# Side-chain replacements in a minibinder against dihydrofolate reductase

The target is dihydrofolate reductase from Xiamenvirus.

Target sequence: MRLILGVSADGFLAREKNDRMDWLGPTDKAVFRILTGVGGVCGVGARSAACMPPNLHGRDMVILSRNGRRLEDFAYSHPDGWLLGGPTLAMAALEQDLLSEVHICRSSRKAFPEPMVAGAIGDCVTRYLKANQRCPGVRTWWHLGLETPIGDLKVERWKKWKSYEQQGSRE

Starting binder sequence: MSREERKREIVQRIISFIRLISHLSQEGPLNRDDLLEGLSEFVEAITDEDVDVEVHDDEERDRVIVEVEDRVFIIRSNGVEEL

Predicted starting complex, target first:
């Protein structure tokens, strides 16, 4: 399962409960469209789904919840699928080791017009990836495989390595 | 920002986006409809009247053609080529 998310210029994740997503630029949306077209199935939390089109560019959208389709069952059923968030599901997927790739679109736009918004979620995903790049005694780690600047937007592609899977066989 | 400087930035953004597509296509086949629509949406959003850019659907040859000033890019699900 692969994660895709946007990070605002002010350091917030795209999938905030009160975020109307009006800070997403057309460049971010185009990158999102091309990336998530591979695999064709997207998992999303119920709160994030309420802010999204029901037919996400012809992709199958699966609503994830504790009482419905579970995150781990989605990851197992769709190894090439995409997790769109929200932030709680993104962190759960990282902590449960359910992700093979993380794609981060670093936007040039601010998520919030004001400096502080209650309930805002900082970029905990990037913090997790950086903290897990080369940890002694860890069987899995993250590395920044590719970084592509597109004007003020930056697309980062993070890949996971597992020591027991004979690293590098998937280059 | 000068008119020429803005034009160069727009052209460079288009080239960088095509470069991203090229890298992604090497990891596995991309969806053709997403390539066409994503490129068209991207170009429409960032271009202006000073930049000569067009996105063409060459359905007969199963490719997308992007013309940026005097440069031509052929974009397929599995690769990108500059003529």
């Amino acid at each position: 399962m692969r994660l895709i998310l946007g990070v605002s210029a002010d350091g917030f994740l795209a999938r905030e409960k009160n975020d109307r997503m009006d800070w997403l630029g057309p460049t971010d949306k185009a990158v999102f469209r091309i990336l998530t077209g591979v695999g064709g199935v997207c998992g999303v939390g119920a709160r994030s789904a309420a802010c999204m089109p029901p037919n996400l560019h012809g992709r199958d959208m699966v609503i994830l919840s504790r009482n419905g389709r579970r995150l781990e069952d989605f990851a197992y059923s769709h190894p090439d699928g995409w997790l769109l968030g929200g932030p709680t599901l993104a962190m759960a997927a990282l902590e449960q080791d359910l992700l093979s790739e993380v794609h981060i679109c670093r936007s040039s736009r601010k998520a919030f017009p004001e400096p502080m918004v209650a309930g805002a979620i900082g970029d905990c995903v990037t913090r997790y990836l950086k903290a897990n790049q080369r940890c002694p005694g860890v069987r899995t780690w993250w590395h920044l495989g590719l970084e592509t600047p597109i004007g003020d937007l930056k697309v980062e592609r993070w890949k996971k390595w597992k020591s027991y899977e004979q690293q590098g066989s998937r280059e | 920002m000068s008119r020429e400087e803005r034009k160069r930035e727009i052209v460079q953004r288009i080239i960088s986006f095509i470069r991203l597509i090229s890298h992604l296509s090497q990891e596995g086949p991309l969806n053709r409809d997403d390539l066409l629509e994503g490129l068209s949406e991207f170009v429409e959003a960032i271009t202006d009247e000073d930049v000569d850019v067009e996105v063409h659907d060459d359905e007969e040859r199963d490719r997308v053609i992007v013309e940026v000033e005097d440069r031509v890019f052929i974009i397929r699900s599995n690769g990108v080529e500059e003529l």

Every structure here, and every judgment that binding rises, falls or holds, is computed rather than measured.

## I21M and D34W

In the binder's first helix, I21 packs on target I34. In its second, D34 forms salt bridges with target R33 and R59. Does replacing them with methionine and tryptophan hurt binding?

Yes, the predicted loss is large, and the starting design remains the parent sequence. No reliable pose emerges, so contacts cannot explain the result, though trading an acid for a bulky ring beside arginines is a plausible cost.

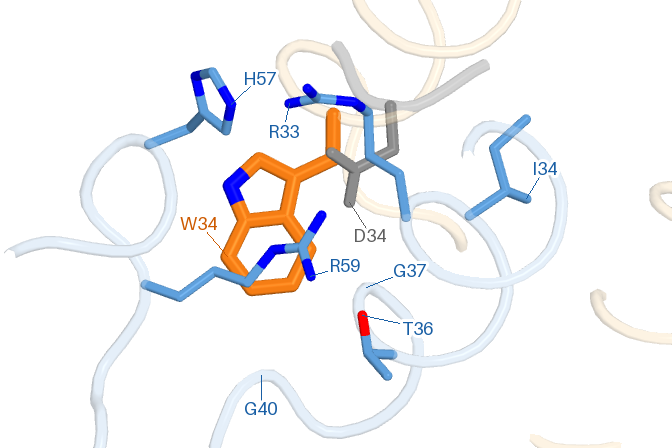
D34W near target R33 and R59, with the old side chain gray, the new one orange and target residues blue. These views use one predicted model apiece and draw its polar contacts as dashes; the text counts only contacts that most of the models share.

## E27R and E41K

Binder E27 pairs with target R157 and K159 while lying near the like-charged E101; binder E41 pairs with target R33. Is reversing both charges a gain or a loss?

A loss, by prediction, so neither is kept. R27 pairs with target E101 but faces positive R157 and K159, and K41 finds no steady partner. These basic patches probably prefer acids.

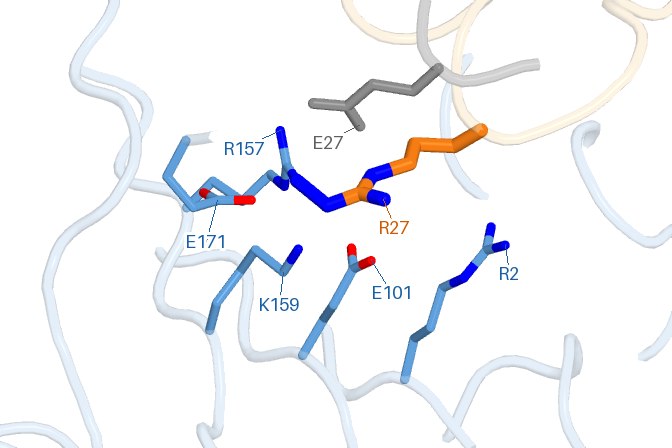
E27R among target E101, R157 and K159.

## H23Q and L24Y

On the binder's first helix, H23 rests on target L146, and L24 on target L35 and R157. Should we expect glutamine and tyrosine to leave binding intact, or change it?

Predicted binding changes greatly for the better, and both enter the parent sequence. The packing survives, while Q23 adds a hydrogen bond to target T148 and Y24 both packs on and hydrogen-bonds to target H103. Satisfying polar groups on the target's strands without losing packing likely explains the gain.

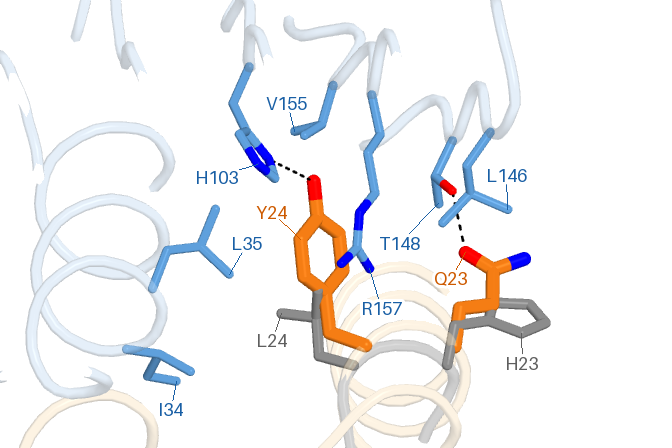
H23Q and L24Y with target L35, H103, L146, T148 and R157.

## F17Y, P29K and A45H

Binder F17 lies against target A30, V31, I34 and I150. The binder's loop residue P29 grazes target V38, and its A45 rests on target P26. Would this variant bind better or worse than the parent sequence?

Far worse, the prediction says, and it is dropped. Y17 hydrogen-bonds to the backbone of target A30 but leaves I150, while K29 makes only glancing contact and H45 stays on P26. Binder E27 also loses its salt bridge to target K159. A hydroxyl may suit this greasy patch poorly, though any of the replacements could be responsible.

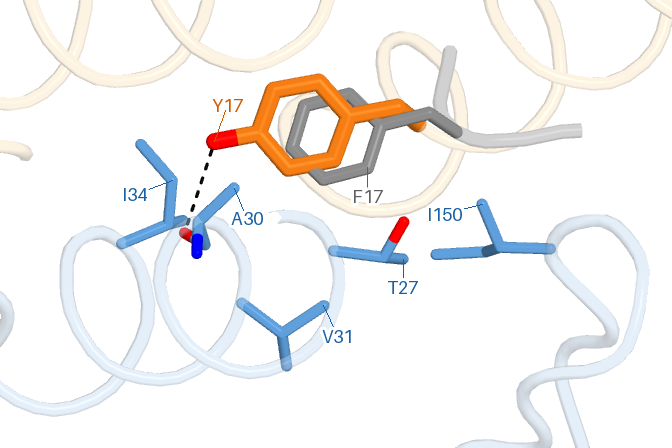
F17Y beside target A30, V31, I34 and I150.

## D34P and G38A

In the binder's second helix, D34 pairs with target R33 and R59, and G38 skims target A30, R33 and I34. Do proline and alanine hurt binding here?

Yes, modelled binding falls sharply, and the parent sequence stands. A38 packs against those same residues, but P34 forms no salt bridges. The lost charge, and proline's tendency to distort helices, probably outweigh the added packing.

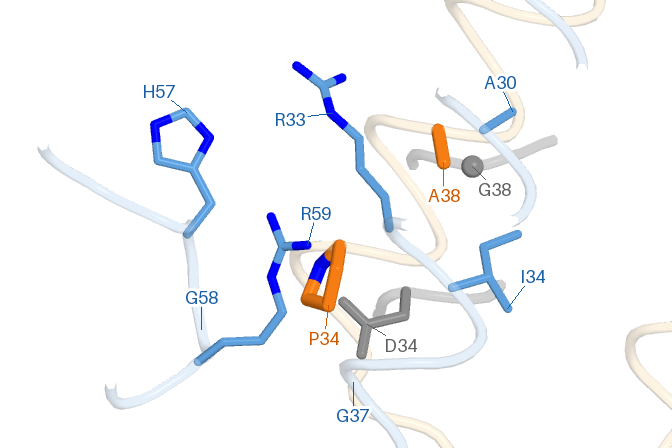
D34P and G38A facing target A30, R33, I34 and R59.

## R13T, S16G and E37I

Binder R13 and S16, in the first helix, touch target G151 and I150 respectively. Binder E37, in the second, packs on and pairs with target R33. Do these replacements add up to a gain or a loss?

A predicted gain, and all join the parent sequence. T13 packs on both I150 and G151, G16 only brushes the target, and I37 keeps the packing on R33 without the salt bridge. Smaller side chains may let the first helix settle better, but no replacement can be credited alone.

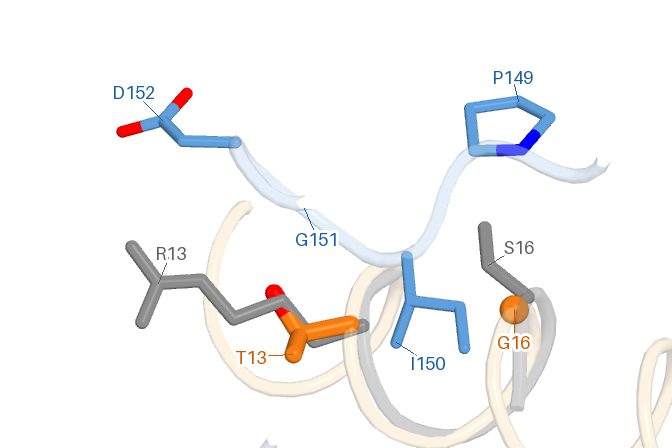
R13T and S16G near target P149, I150 and G151.

## E27Q, N31Q and E41D

Binder E27 pairs with target R157 and K159, and binder E41 with target R33. In the binder's loop, N31 just reaches target G37. Will these conservative replacements preserve binding, or change it?

They change predicted binding for the worse and are discarded. Q31 packs on G37, but Q27 offers R157 a hydrogen bond in place of a salt bridge, and the shorter D41 loses steady contact. Both charge and reach seem to matter.

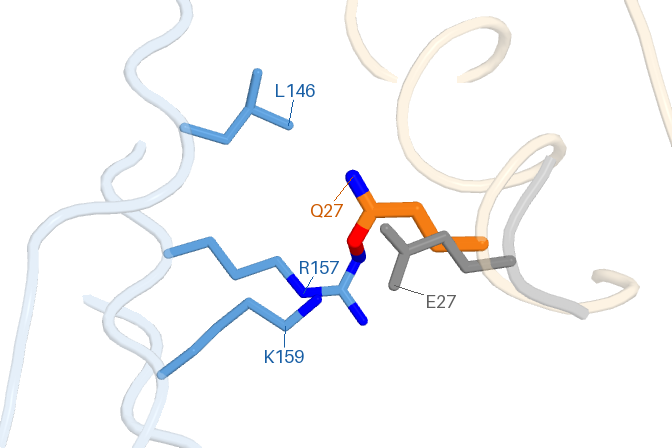
E27Q beside target R157 and K159.

## G38K and F42A

On the binder's second helix, G38 lightly touches target A30 and R33, while F42 packs on target T27 and A30. Is this variant worth ordering over the parent sequence?

No, it is expected to bind worse and is set aside. K38 packs on target I34 but brings positive charge near target R59, and A42 scarcely meets the target. The pose shifts, taking binder T13 off target I150 and G151. Repulsion and the missing ring may both contribute.

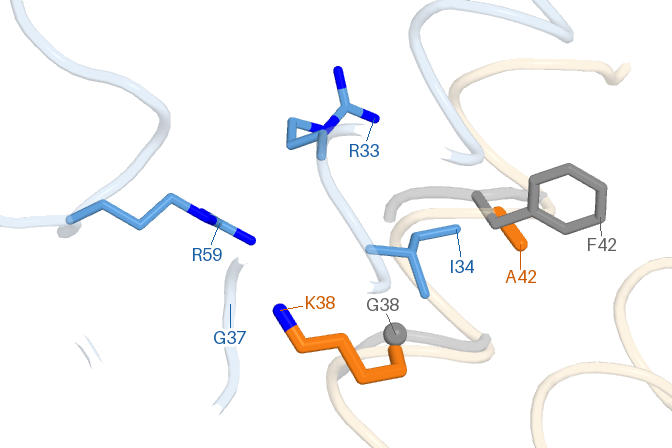
G38K and F42A near target R33, I34 and R59, with the old binder laid onto the new pose.

## I21Y and L35H

Binder I21 has no steady target contact in the current model, while binder L35 packs on target I34. Do tyrosine and histidine hurt binding?

Yes, severely in the prediction, so neither is adopted. With no trustworthy pose, there are no new contacts to interpret. Rings bearing polar groups may fit badly where aliphatic side chains sat.

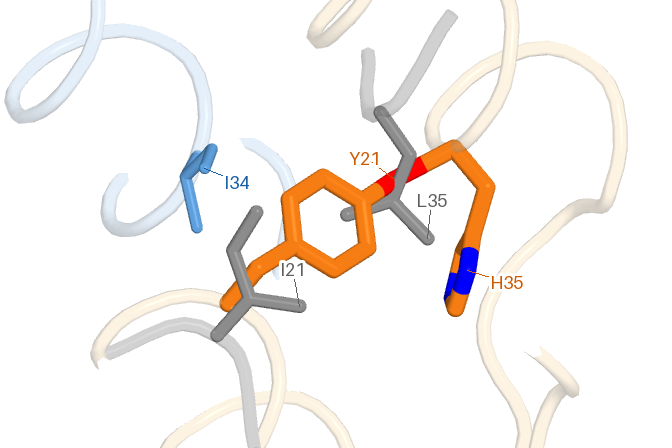
I21Y and L35H near target I34.

## T13P and L20S

In the binder's first helix, T13 touches target I150 and G151, and L20 nestles among target V31, T148, I150 and V155. Do proline and serine bring a gain or a loss?

A heavy predicted loss, leaving the parent sequence unchanged. P13 retains only G151 and S20 only I150, and binder Y24 loses its hold on target H103. Serine is probably too small and polar for this hollow, and proline may disturb the helix.

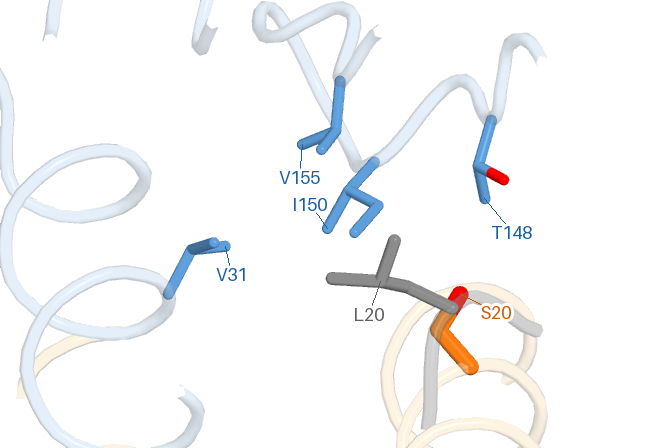
L20S among target V31, T148, I150 and V155.

## I21M and L35W

Again binder I21 lacks a steady target partner and binder L35 rests on target I34. Should replacements that stay hydrophobic leave binding intact?

Computed binding changes much for the worse, and both are rejected. M21 packs on target I34, but W35 hardly touches it. Hydrophobicity alone seems insufficient; shape, perhaps within the binder's own fold, may matter too.

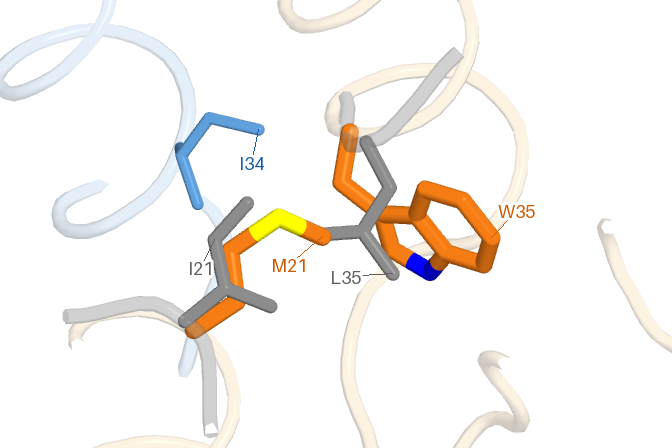
L35W and I21M beside target I34.

## Y24F and I37Y

Binder Y24 packs on target L35, H103 and R157 and hydrogen-bonds to H103. Binder I37 lies on target R33. Would this variant bind better or worse?

Worse, by prediction, so the parent sequence stays. F24 still packs, now reaching target V38 and W82, but cannot make the hydrogen bond, and Y37 only grazes R33. This suggests that the hydroxyl at position 24 is useful, although I37Y may share the blame.

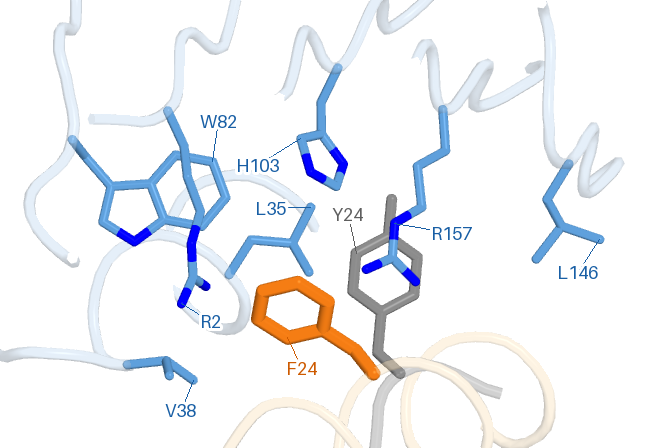
Y24F among target L35, V38, W82 and H103.

## F17L and N31V

Binder F17 packs on target A30, V31, I34 and I150, and the binder's N31 brushes target G37. Do leucine and valine hurt binding?

No, they are predicted to help, and both enter the parent sequence. L17 keeps I34 and I150, and the binder's new V31 packs on G37. Binder F42 gains target P26, while binder D34 loses its salt bridge to target R33. The contacts give no clear explanation, though compact nonpolar side chains may seat more comfortably.

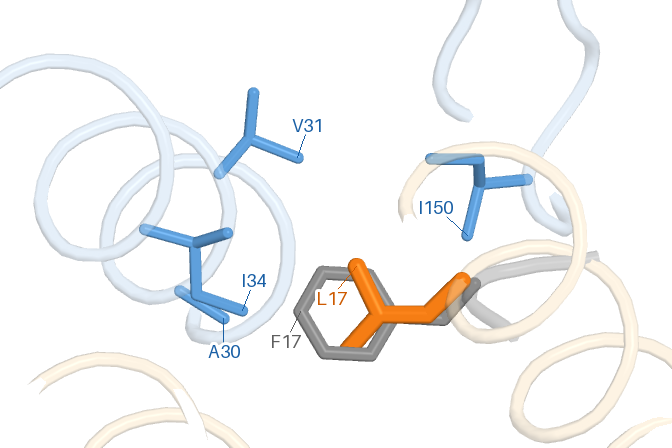
F17L beside target A30, V31, I34 and I150.

## I21T, Q23P and E41R

Binder I21 now packs on target I34. Binder Q23 rests on target L146 and hydrogen-bonds to T148, and binder E41 pairs with target R33. Is this combination a gain or a loss?

A large loss in the model, and nothing is carried forward. T21 moves to target V38, P23 loses the hydrogen bond, and R41 sits near the like-charged R33 despite bonding to the backbone of target N55. Binder L20 also leaves target T148 and V155. A helical proline and charge repulsion are both plausible causes.

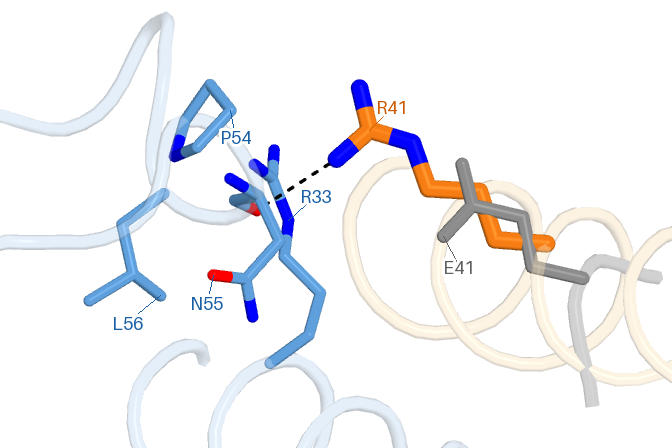
E41R near target R33 and N55.

## F42L, I46V and H56I

In the binder's second helix, F42 covers target P26, T27 and A30, and I46 touches P26. H56, on a binder strand, has no steady target contact. Will binding hold, or change?

It is predicted to hold about level, and the parent sequence is retained. L42 keeps P26 and T27, V46 barely reaches P26, and I56 also has no steady partner. This edge seems to tolerate modest trimming.

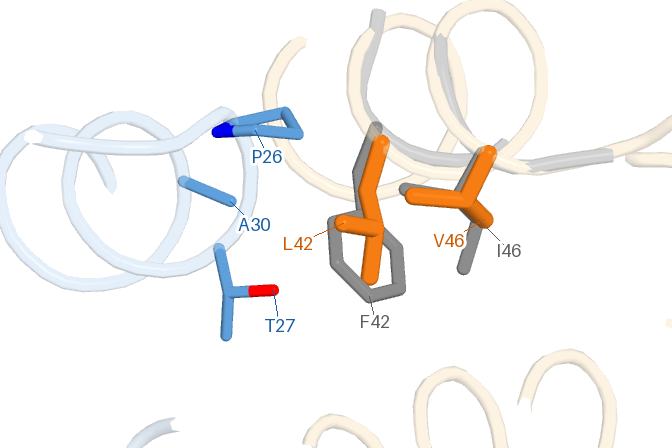
F42L and I46V beside target P26, T27 and A30.

## What this target wants from a binder

The best design carries R13T, S16G, F17L, H23Q, L24Y, N31V and E37I. It has a confidently modelled interface and is predicted to bind far better than the start.

Final binder sequence: MSREERKREIVQTIIGLIRLISQYSQEGPLVRDDLLIGLSEFVEAITDEDVDVEVHDDEERDRVIVEVEDRVFIIRSNGVEEL

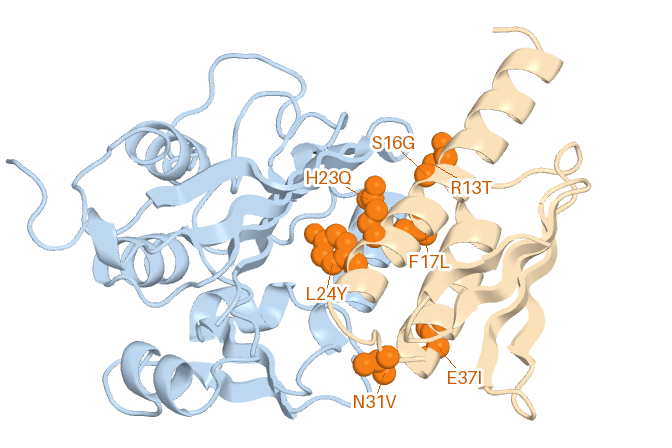
The final complex, with the target pale blue, the binder pale orange and side chains that differ from the start as orange spheres.

Because replacements came in groups, individual preferences are inferences. The predictions favor a hydrophobic center, with binder L17, L20, I21 and L35 against the surface formed by target V31, I34, I150 and V155. Beside it, they favor small residues at binder positions 13 and 16, and Q23 and Y24 to combine packing with hydrogen bonds to target T148 and H103.

Around that center, they favor acids facing the target's basic residues: binder E27 for R157 and K159, D34 for R59, and E41, with its full reach, for R33. Nonpolar side chains suit binder positions 31 and 37, and phenylalanine or leucine at 42 covers target P26 and T27.

The predictions discourage positive charge near those basic patches, proline in the contacting helices, a small polar residue at binder position 20, and rings at 21, 34 or 35.